Sequence edits in a minibinder against ribosome maturation factor RimP

The target is ribosome maturation factor RimP from Chlorobium.

Target sequence: MQEALLKCVHEVLSATAGTKAEGVYFIGMTVKGSVVHRKIDVVVDADSGVRIDQCAFLSRRLRERLEEDEEMIGILGDNFDLVVGSPGLGEPIILDRQYGRHVGRLLRVSYSDLEGVEHELTGHLLEVSLAEGAGSIMLKPRVEKKKGKGEELENITLELGAVLRAVPEAEI

Starting binder sequence: MIRIKFSNKMPSEETLELLLKKVGISEKDFPKFIEIEPNGIKLSNLEDKKLNEYLELLGEVAEKNGISFQVKED

The two are predicted to dock like this:
Amino acid sequence: MQEALLKCVHEVLSATAGTKAEGVYFIGMTVKGSVVHRKIDVVVDADSGVRIDQCAFLSRRLRERLEEDEEMIGILGDNFDLVVGSPGLGEPIILDRQYGRHVGRLLRVSYSDLEGVEHELTGHLLEVSLAEGAGSIMLKPRVEKKKGKGEELENITLELGAVLRAVPEAEI
Amino acid sequence: MIRIKFSNKMPSEETLELLLKKVGISEKDFPKFIEIEPNGIKLSNLEDKKLNEYLELLGEVAEKNGISFQVKED
């Protein structure tokens, strides 16, 4: 079921050239509920952030694609919920291409150093490099709130392969 | 009919109604087109042109305010 559904989702996303949904890409999908009422939740993003009208367009296109597919009709019937939405604020970044739209934003980043020790850093995302297999991000560490010692922290560059988790945070 | 849920915060009712006015809907007719829910809105009876324009305007508001969303269309 999920593999066939994912195929339909990817077909819809790949057929958006010239439409308002051009440039929208897949983040993830969850399928919940029972065989009599499935709930399909598709999350998408775009390099400048995905818009509500793009999600509405994709929701309509995907529903049409599922309802005209005999295999999917047999699996889902016509009593399913379909939701298309943006990533939630505070949810982890899971794809390297997502970093670009967060430039300037505060990130909480967990990473592993060369010795395998885990660290956490909160800082502003300054630069993103998306080299295949060698991507990196540069962060300006946020000044620690403790007042005792105030040595300026240098910018830090992390290879994306060392990043364990990155979460965009609201700044007020 | 289309339902939009907002994940972290919701545009004000005044904003949602202003956007209807911008697409040419008379204030007395707002209840025919929008139903305000606790964390979302339900839009119905809008012709496709006005619906698309409304969703574009709403999307701009959501982006400006860092609002994430889920869209369900029936």
């Amino acid at each position: 079921m999920q593999e066939a559904l994912l195929k339909c989702v990817h077909e819809v996303l790949s057929a958006t050239a010239g439409t308002k949904a051009e440039g929208v890409y897949f983040i993830g999908m969850t399928v919940k509920g029972s065989v009599v009422h499935r709930k399909i939740d598709v999350v998408v993003d775009a390099d400048s952030g995905v818009r509500i009208d793009q999600c509405a367009f994709l929701s309509r296109r995907l529903r049409e694609r599922l309802e005209e597919d005999e295999e999917m009709i047999g699996i889902l019937g016509d009593n399913f919920d379909l939701v298309v939405g943006s990533p939630g604020l505070g949810e982890p970044i899971i794809l390297d291409r997502q970093y670009g739209r967060h430039v300037g934003r505060l990130l909480r980043v967990s990473y592993s150093d060369l010795e395998g020790v885990e660290h956490e850093l909160t800082g502003h995302l300054l630069e993103v490099s998306l080299a295949e297999g060698a991507g990196s991000i540069m962060l300006k560490p946020r000044v620690e709130k403790k007042k005792g010692k105030g040595e300026e922290l240098e910018n830090i560059t992390l290879e994306l392969g060392a990043v364990l988790r990155a979460v965009p945070e609201a700044e007020i | 009919m289309i339902r939009i849920k907002f994940s972290n915060k919701m545009p004000s009712e005044e904003t949602l109604e202003l956007l209807l006015k911008k697409v040419g809907i008379s204030e007395k007719d707002f209840p025919k087109f929008i139903e305000i829910e606790p964390n979302g809105i339900k839009l119905s009876n809008l012709e496709d042109k006005k619906l698309n324009e409304y969703l574009e305007l709403l999307g701009e508001v959501a982006e400006k305010n860092g609002i994430s969303f889920q869209v369900k269309e029936d």

All structures are computed, and whether an edit strengthens or weakens binding is a prediction that no experiment has checked.

The first variant, L55V, is expected to be a weaker binder than the starting design. L55, in the binder's third helix, rests against target D53, whereas the valine cannot be placed reliably, so its contacts offer no explanation. One possibility is that a side chain branched at the beta carbon suits this helix poorly. The starting sequence remains the working design.

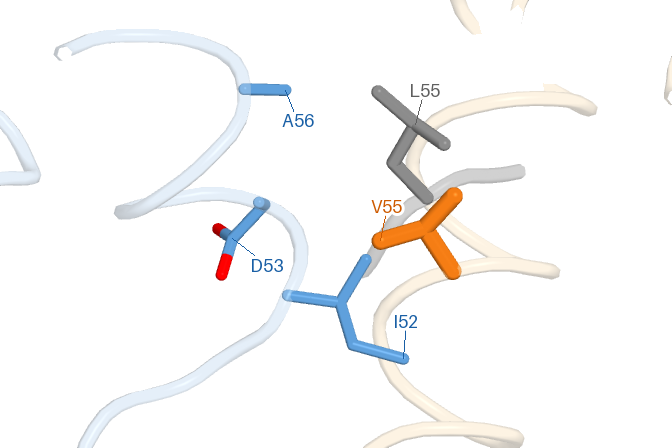
L55V with target I52, D53 and A56, showing the old side chain in gray, the new one in orange and target residues in blue. Here and below, any dashes link polar atoms that lie close in one sampled model; the text follows the consensus of the predictions, so the two can differ.

G59S, in the same helix, is expected to help greatly. The glycine only grazes target I52, while the serine lies against target R51 and hydrogen bonds to the I52 backbone, which plausibly anchors the helix. Elsewhere, binder N52 gains a hydrogen bond to target K20, and binder E63 gains a salt bridge with target R101 and a backbone hydrogen bond to R105. Binder E56 loses its salt bridge with target K20 and its packing against D53, and binder K72 no longer packs against target D81. This variant becomes the working design.

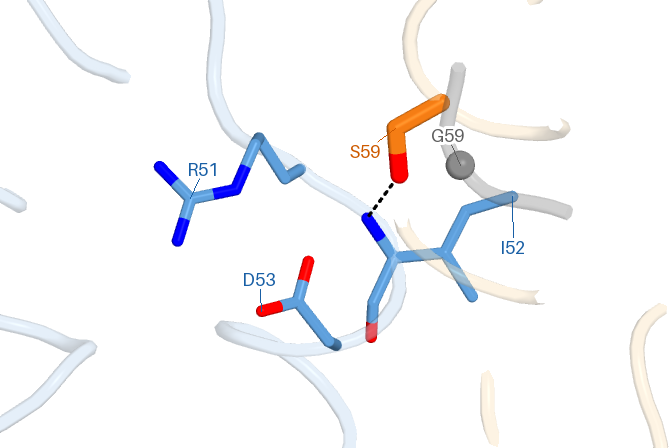
G59S with target R51, I52 and D53.

Combining L58Y and E63N, both in the third helix, is expected to hurt substantially, and neither is kept. The tyrosine meets target I52 as the leucine does, and binder L55 gains contact there too. The asparagine trades salt bridges with target R101 and R105 for contact with G49 and a hydrogen bond to the V50 backbone. Either the bulkier ring or the change at position 63 could be responsible.

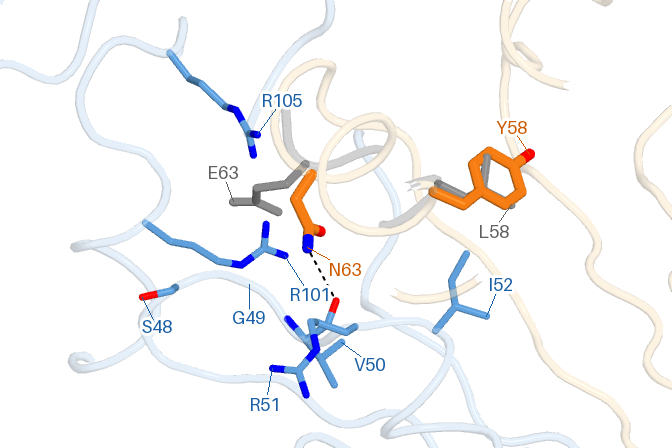
L58Y and E63N with target G49, V50, I52, R101 and R105.

A variant carrying I4V and E73N is expected to be a stronger binder. In the binder's first strand, the smaller valine preserves contact with target I52. In its fourth strand, E73 of the working design only skims target A56, S59 and R60, whereas asparagine sits against A56 and hydrogen bonds to its backbone. The shorter, neutral side chain may fit this target helix better, although the two edits are not tested separately. Both are carried forward.

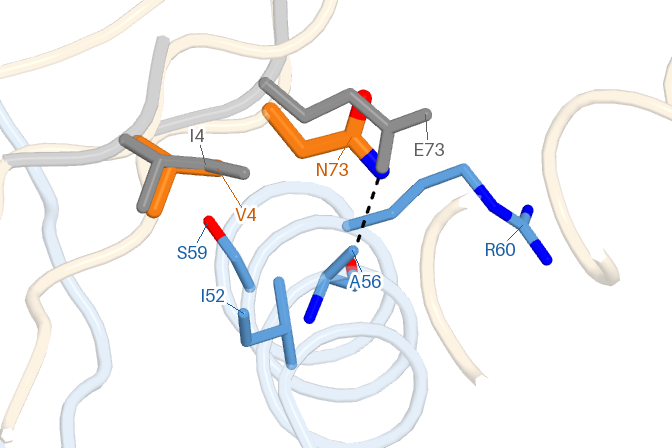
I4V and E73N with target I52, A56, S59 and R60.

E56K is expected to leave binding about the same. The glutamate, in the third helix, lies near the like charge of target D53. Lysine removes that pairing but hardly reaches target R51 or D53, and its positive charge near R51 may offset any relief. The working design keeps E56.

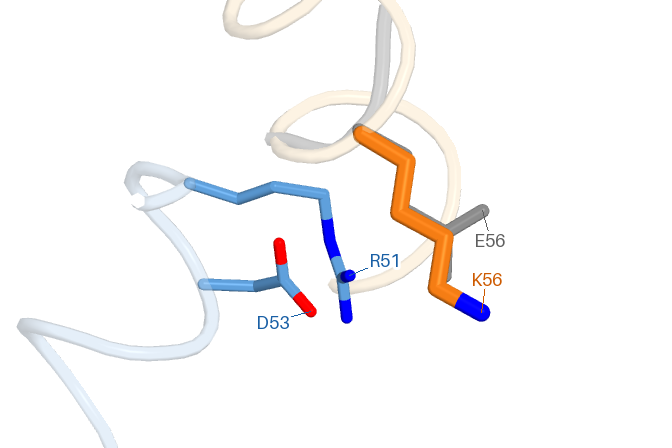
E56K with target R51 and D53.

With L58K and S59G together, the design is expected to be a much weaker binder. Lysine still contacts target I52, but brings a charge to a hydrophobic side chain. Glycine gives up the contact with target R51 and the hydrogen bond to the I52 backbone. Reversing the earlier serine gain probably explains at least part of the loss, while the lysine's share is unknown. Both edits are discarded.

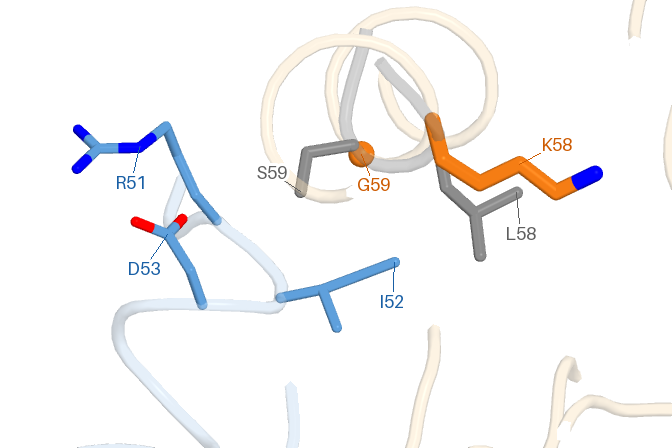
L58K and S59G with target R51, I52 and D53.

N73I is expected neither to help nor to hurt. Isoleucine cannot make the asparagine's hydrogen bond to the target A56 backbone, but it lies against both A56 and R60. Added packing may compensate for the lost polar contact. The working design retains N73.

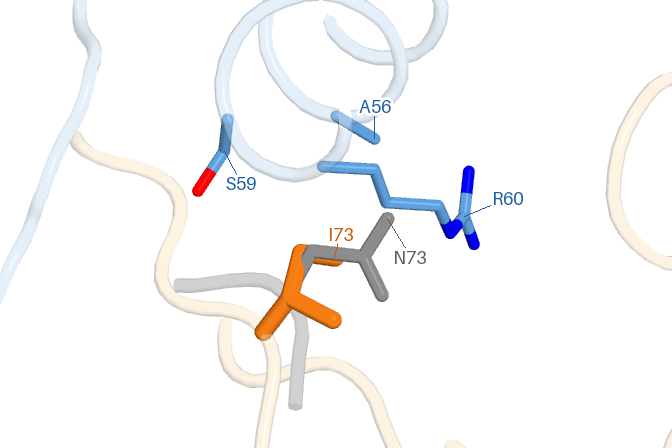
N73I with target A56, S59 and R60.

Little change in binding is expected from G66L, in the loop preceding the binder's fourth strand. Glycine scarcely contacts target L89 and R105, and leucine settles against both. Filling this space with a hydrophobic side chain appears insufficient for a gain, and the edit is not adopted.

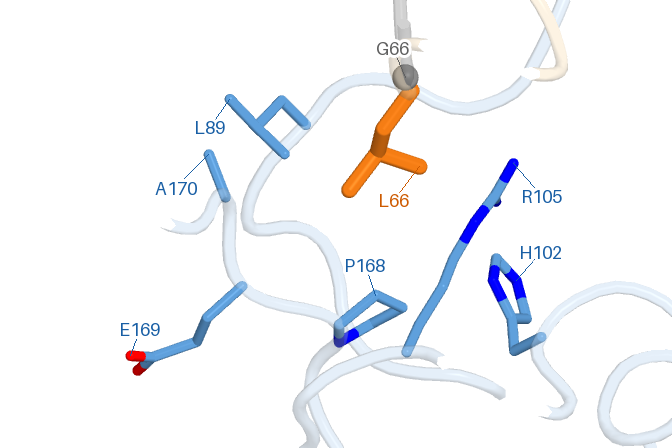
G66L with target L89, H102, R105 and P168 to A170.

The E56Y variant is expected to bind about as well as the working design. Tyrosine removes the negative charge near target D53 and leans on R51. Binder L55 also gains contact with target I52, and binder N73 gains a hydrogen bond to target S59. The contacts do not explain why these additions bring no benefit. The edit is set aside.

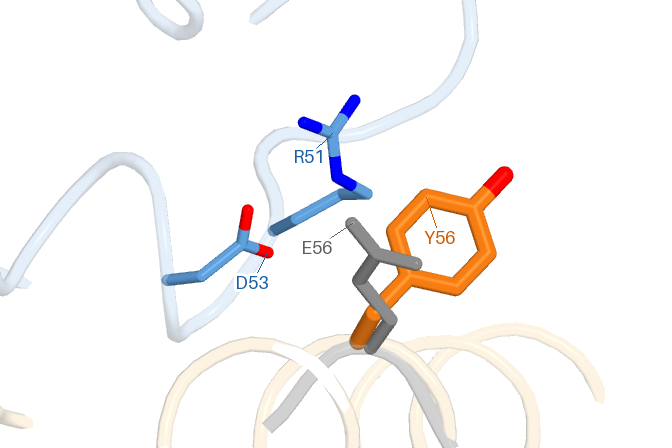
E56Y with target R51 and D53.

Pairing E56R with L58F is expected to hurt. Arginine exchanges one like-charge neighbor, target D53, for another, R51, while phenylalanine takes over the leucine's contact with target I52. Repulsion, a poorer fit of the aromatic ring, or both could account for the result. The working design is unchanged.

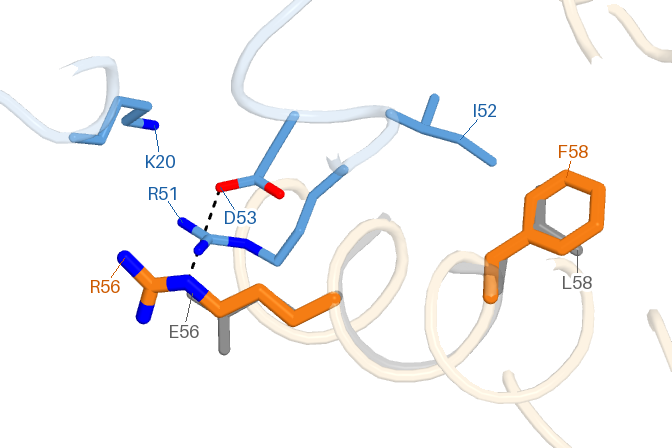
E56R and L58F with target K20, R51, I52 and D53.

The variant with E63L and F69L is expected to be a far weaker binder and is dropped. Leucine at position 63 touches target G49 but forfeits the salt bridges with R101 and R105. In the fourth strand, F69 nestles among target V50, R51, I52, C55 and S86. Its replacement packs only against I52, although the backbone hydrogen bonds with S86 persist. Either loss could matter on this evidence alone.

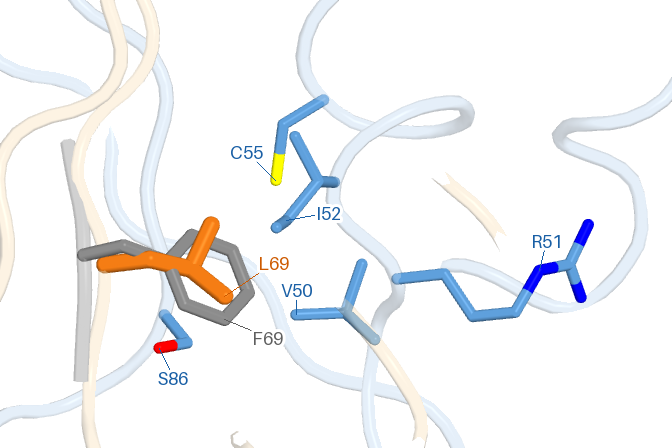
F69L with target V50, R51, I52, C55 and S86.

On its own, E63L is expected to make little difference. The same salt bridges disappear, while the backbone hydrogen bond to target R105 remains. New contacts may compensate: the leucine meets target G49, binder E56 and S59 engage target D53, and binder S68 hydrogen bonds to the target P87 backbone. This points to F69L as the main cause of the preceding loss, probably because leucine underfills the space occupied by the ring. The working design keeps E63.

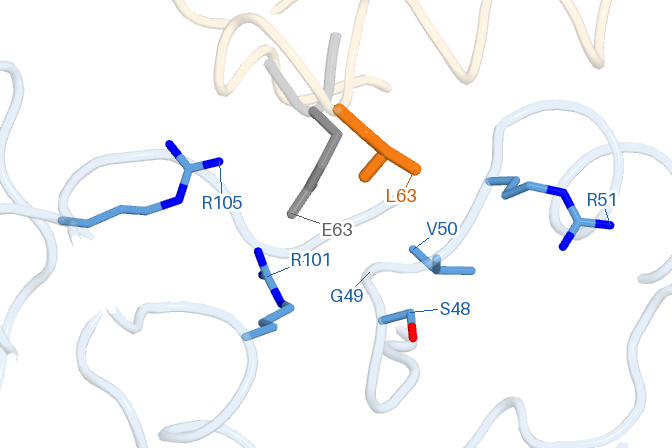
E63L with target S48 to R51, R101 and R105.

Together, E56Q and G66Q are expected to help. At position 56, a neutral amide replaces the acid near target D53, packing against that residue and hydrogen bonding to it. Q66 lies along target R105, which glycine hardly reaches. Binder L55 also gains contact with target I52, and binder S68 hydrogen bonds to the backbones of target P87 and L89. Turning repulsion into a hydrogen bond is a plausible contribution, but neither edit is isolated. Both enter the working design.

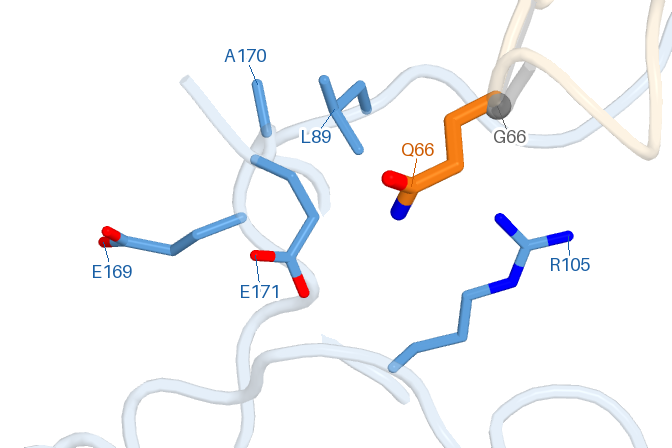
G66Q with target L89, R105 and E169 to E171.

N8G is expected to have no appreciable effect on binding. The asparagine, in a binder loop, rests on target L89, and glycine makes no lasting contact with the target. That interaction therefore seems dispensable, though the working design retains N8.

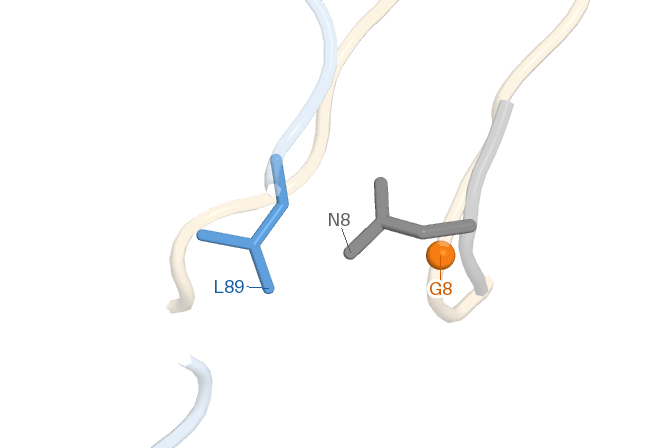
N8G with target L89.

With L55A, the design is expected to be a comparable binder, and the edit is not taken up. Alanine keeps the leucine's contacts with target I52 and D53. Binder V71 gains contact with target I52, while binder S68 loses its hydrogen bonds to target P87 and L89. The earlier valine penalty may thus reflect branching more than reduced size, although the surrounding sequence differs.

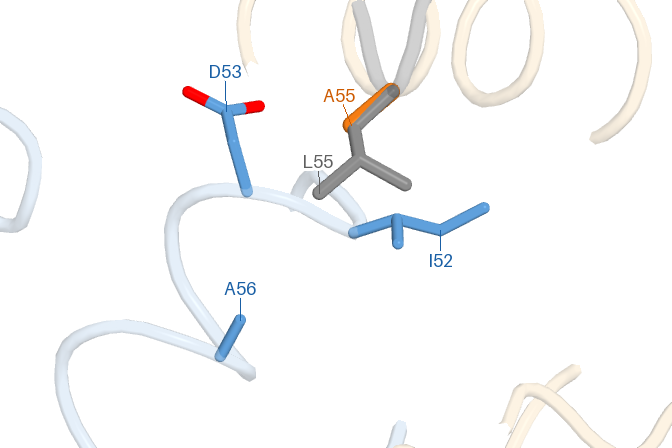
L55A with target I52, D53 and A56.

The best design overall carries I4V, E56Q, G59S, G66Q and E73N. Its interface is modelled with confidence, and it is expected to be a much stronger binder than the starting design.

Final binder sequence: MIRVKFSNKMPSEETLELLLKKVGISEKDFPKFIEIEPNGIKLSNLEDKKLNEYLQLLSEVAEKNQISFQVKND

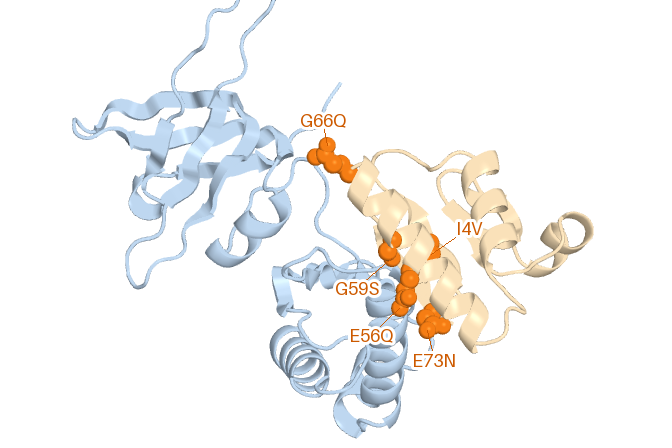
The final complex, with the target in pale blue, the binder in pale orange and side chains that differ from the start as orange spheres.

Against RimP, the predictions favor a binder strand that pairs with the backbone of target V84 and S86 through V71 and F69, with a large aromatic side chain at position 69. Alongside it, the binder presents aliphatic residues at positions 4, 55 and 58 to target I52. Serine at binder position 59, small and able to hydrogen bond to the I52 backbone, gives the clearest single gain. Neutral amides at binder positions 56, 66 and 73 are favored as parts of paired edits, whereas positions 8 and 63 tolerate glycine and leucine, respectively. The predictions argue against glycine at position 59, valine at 55 and leucine at 69. Aromatic residues or lysine at 58, and arginine at 56, also merit caution, although each appears only alongside another edit.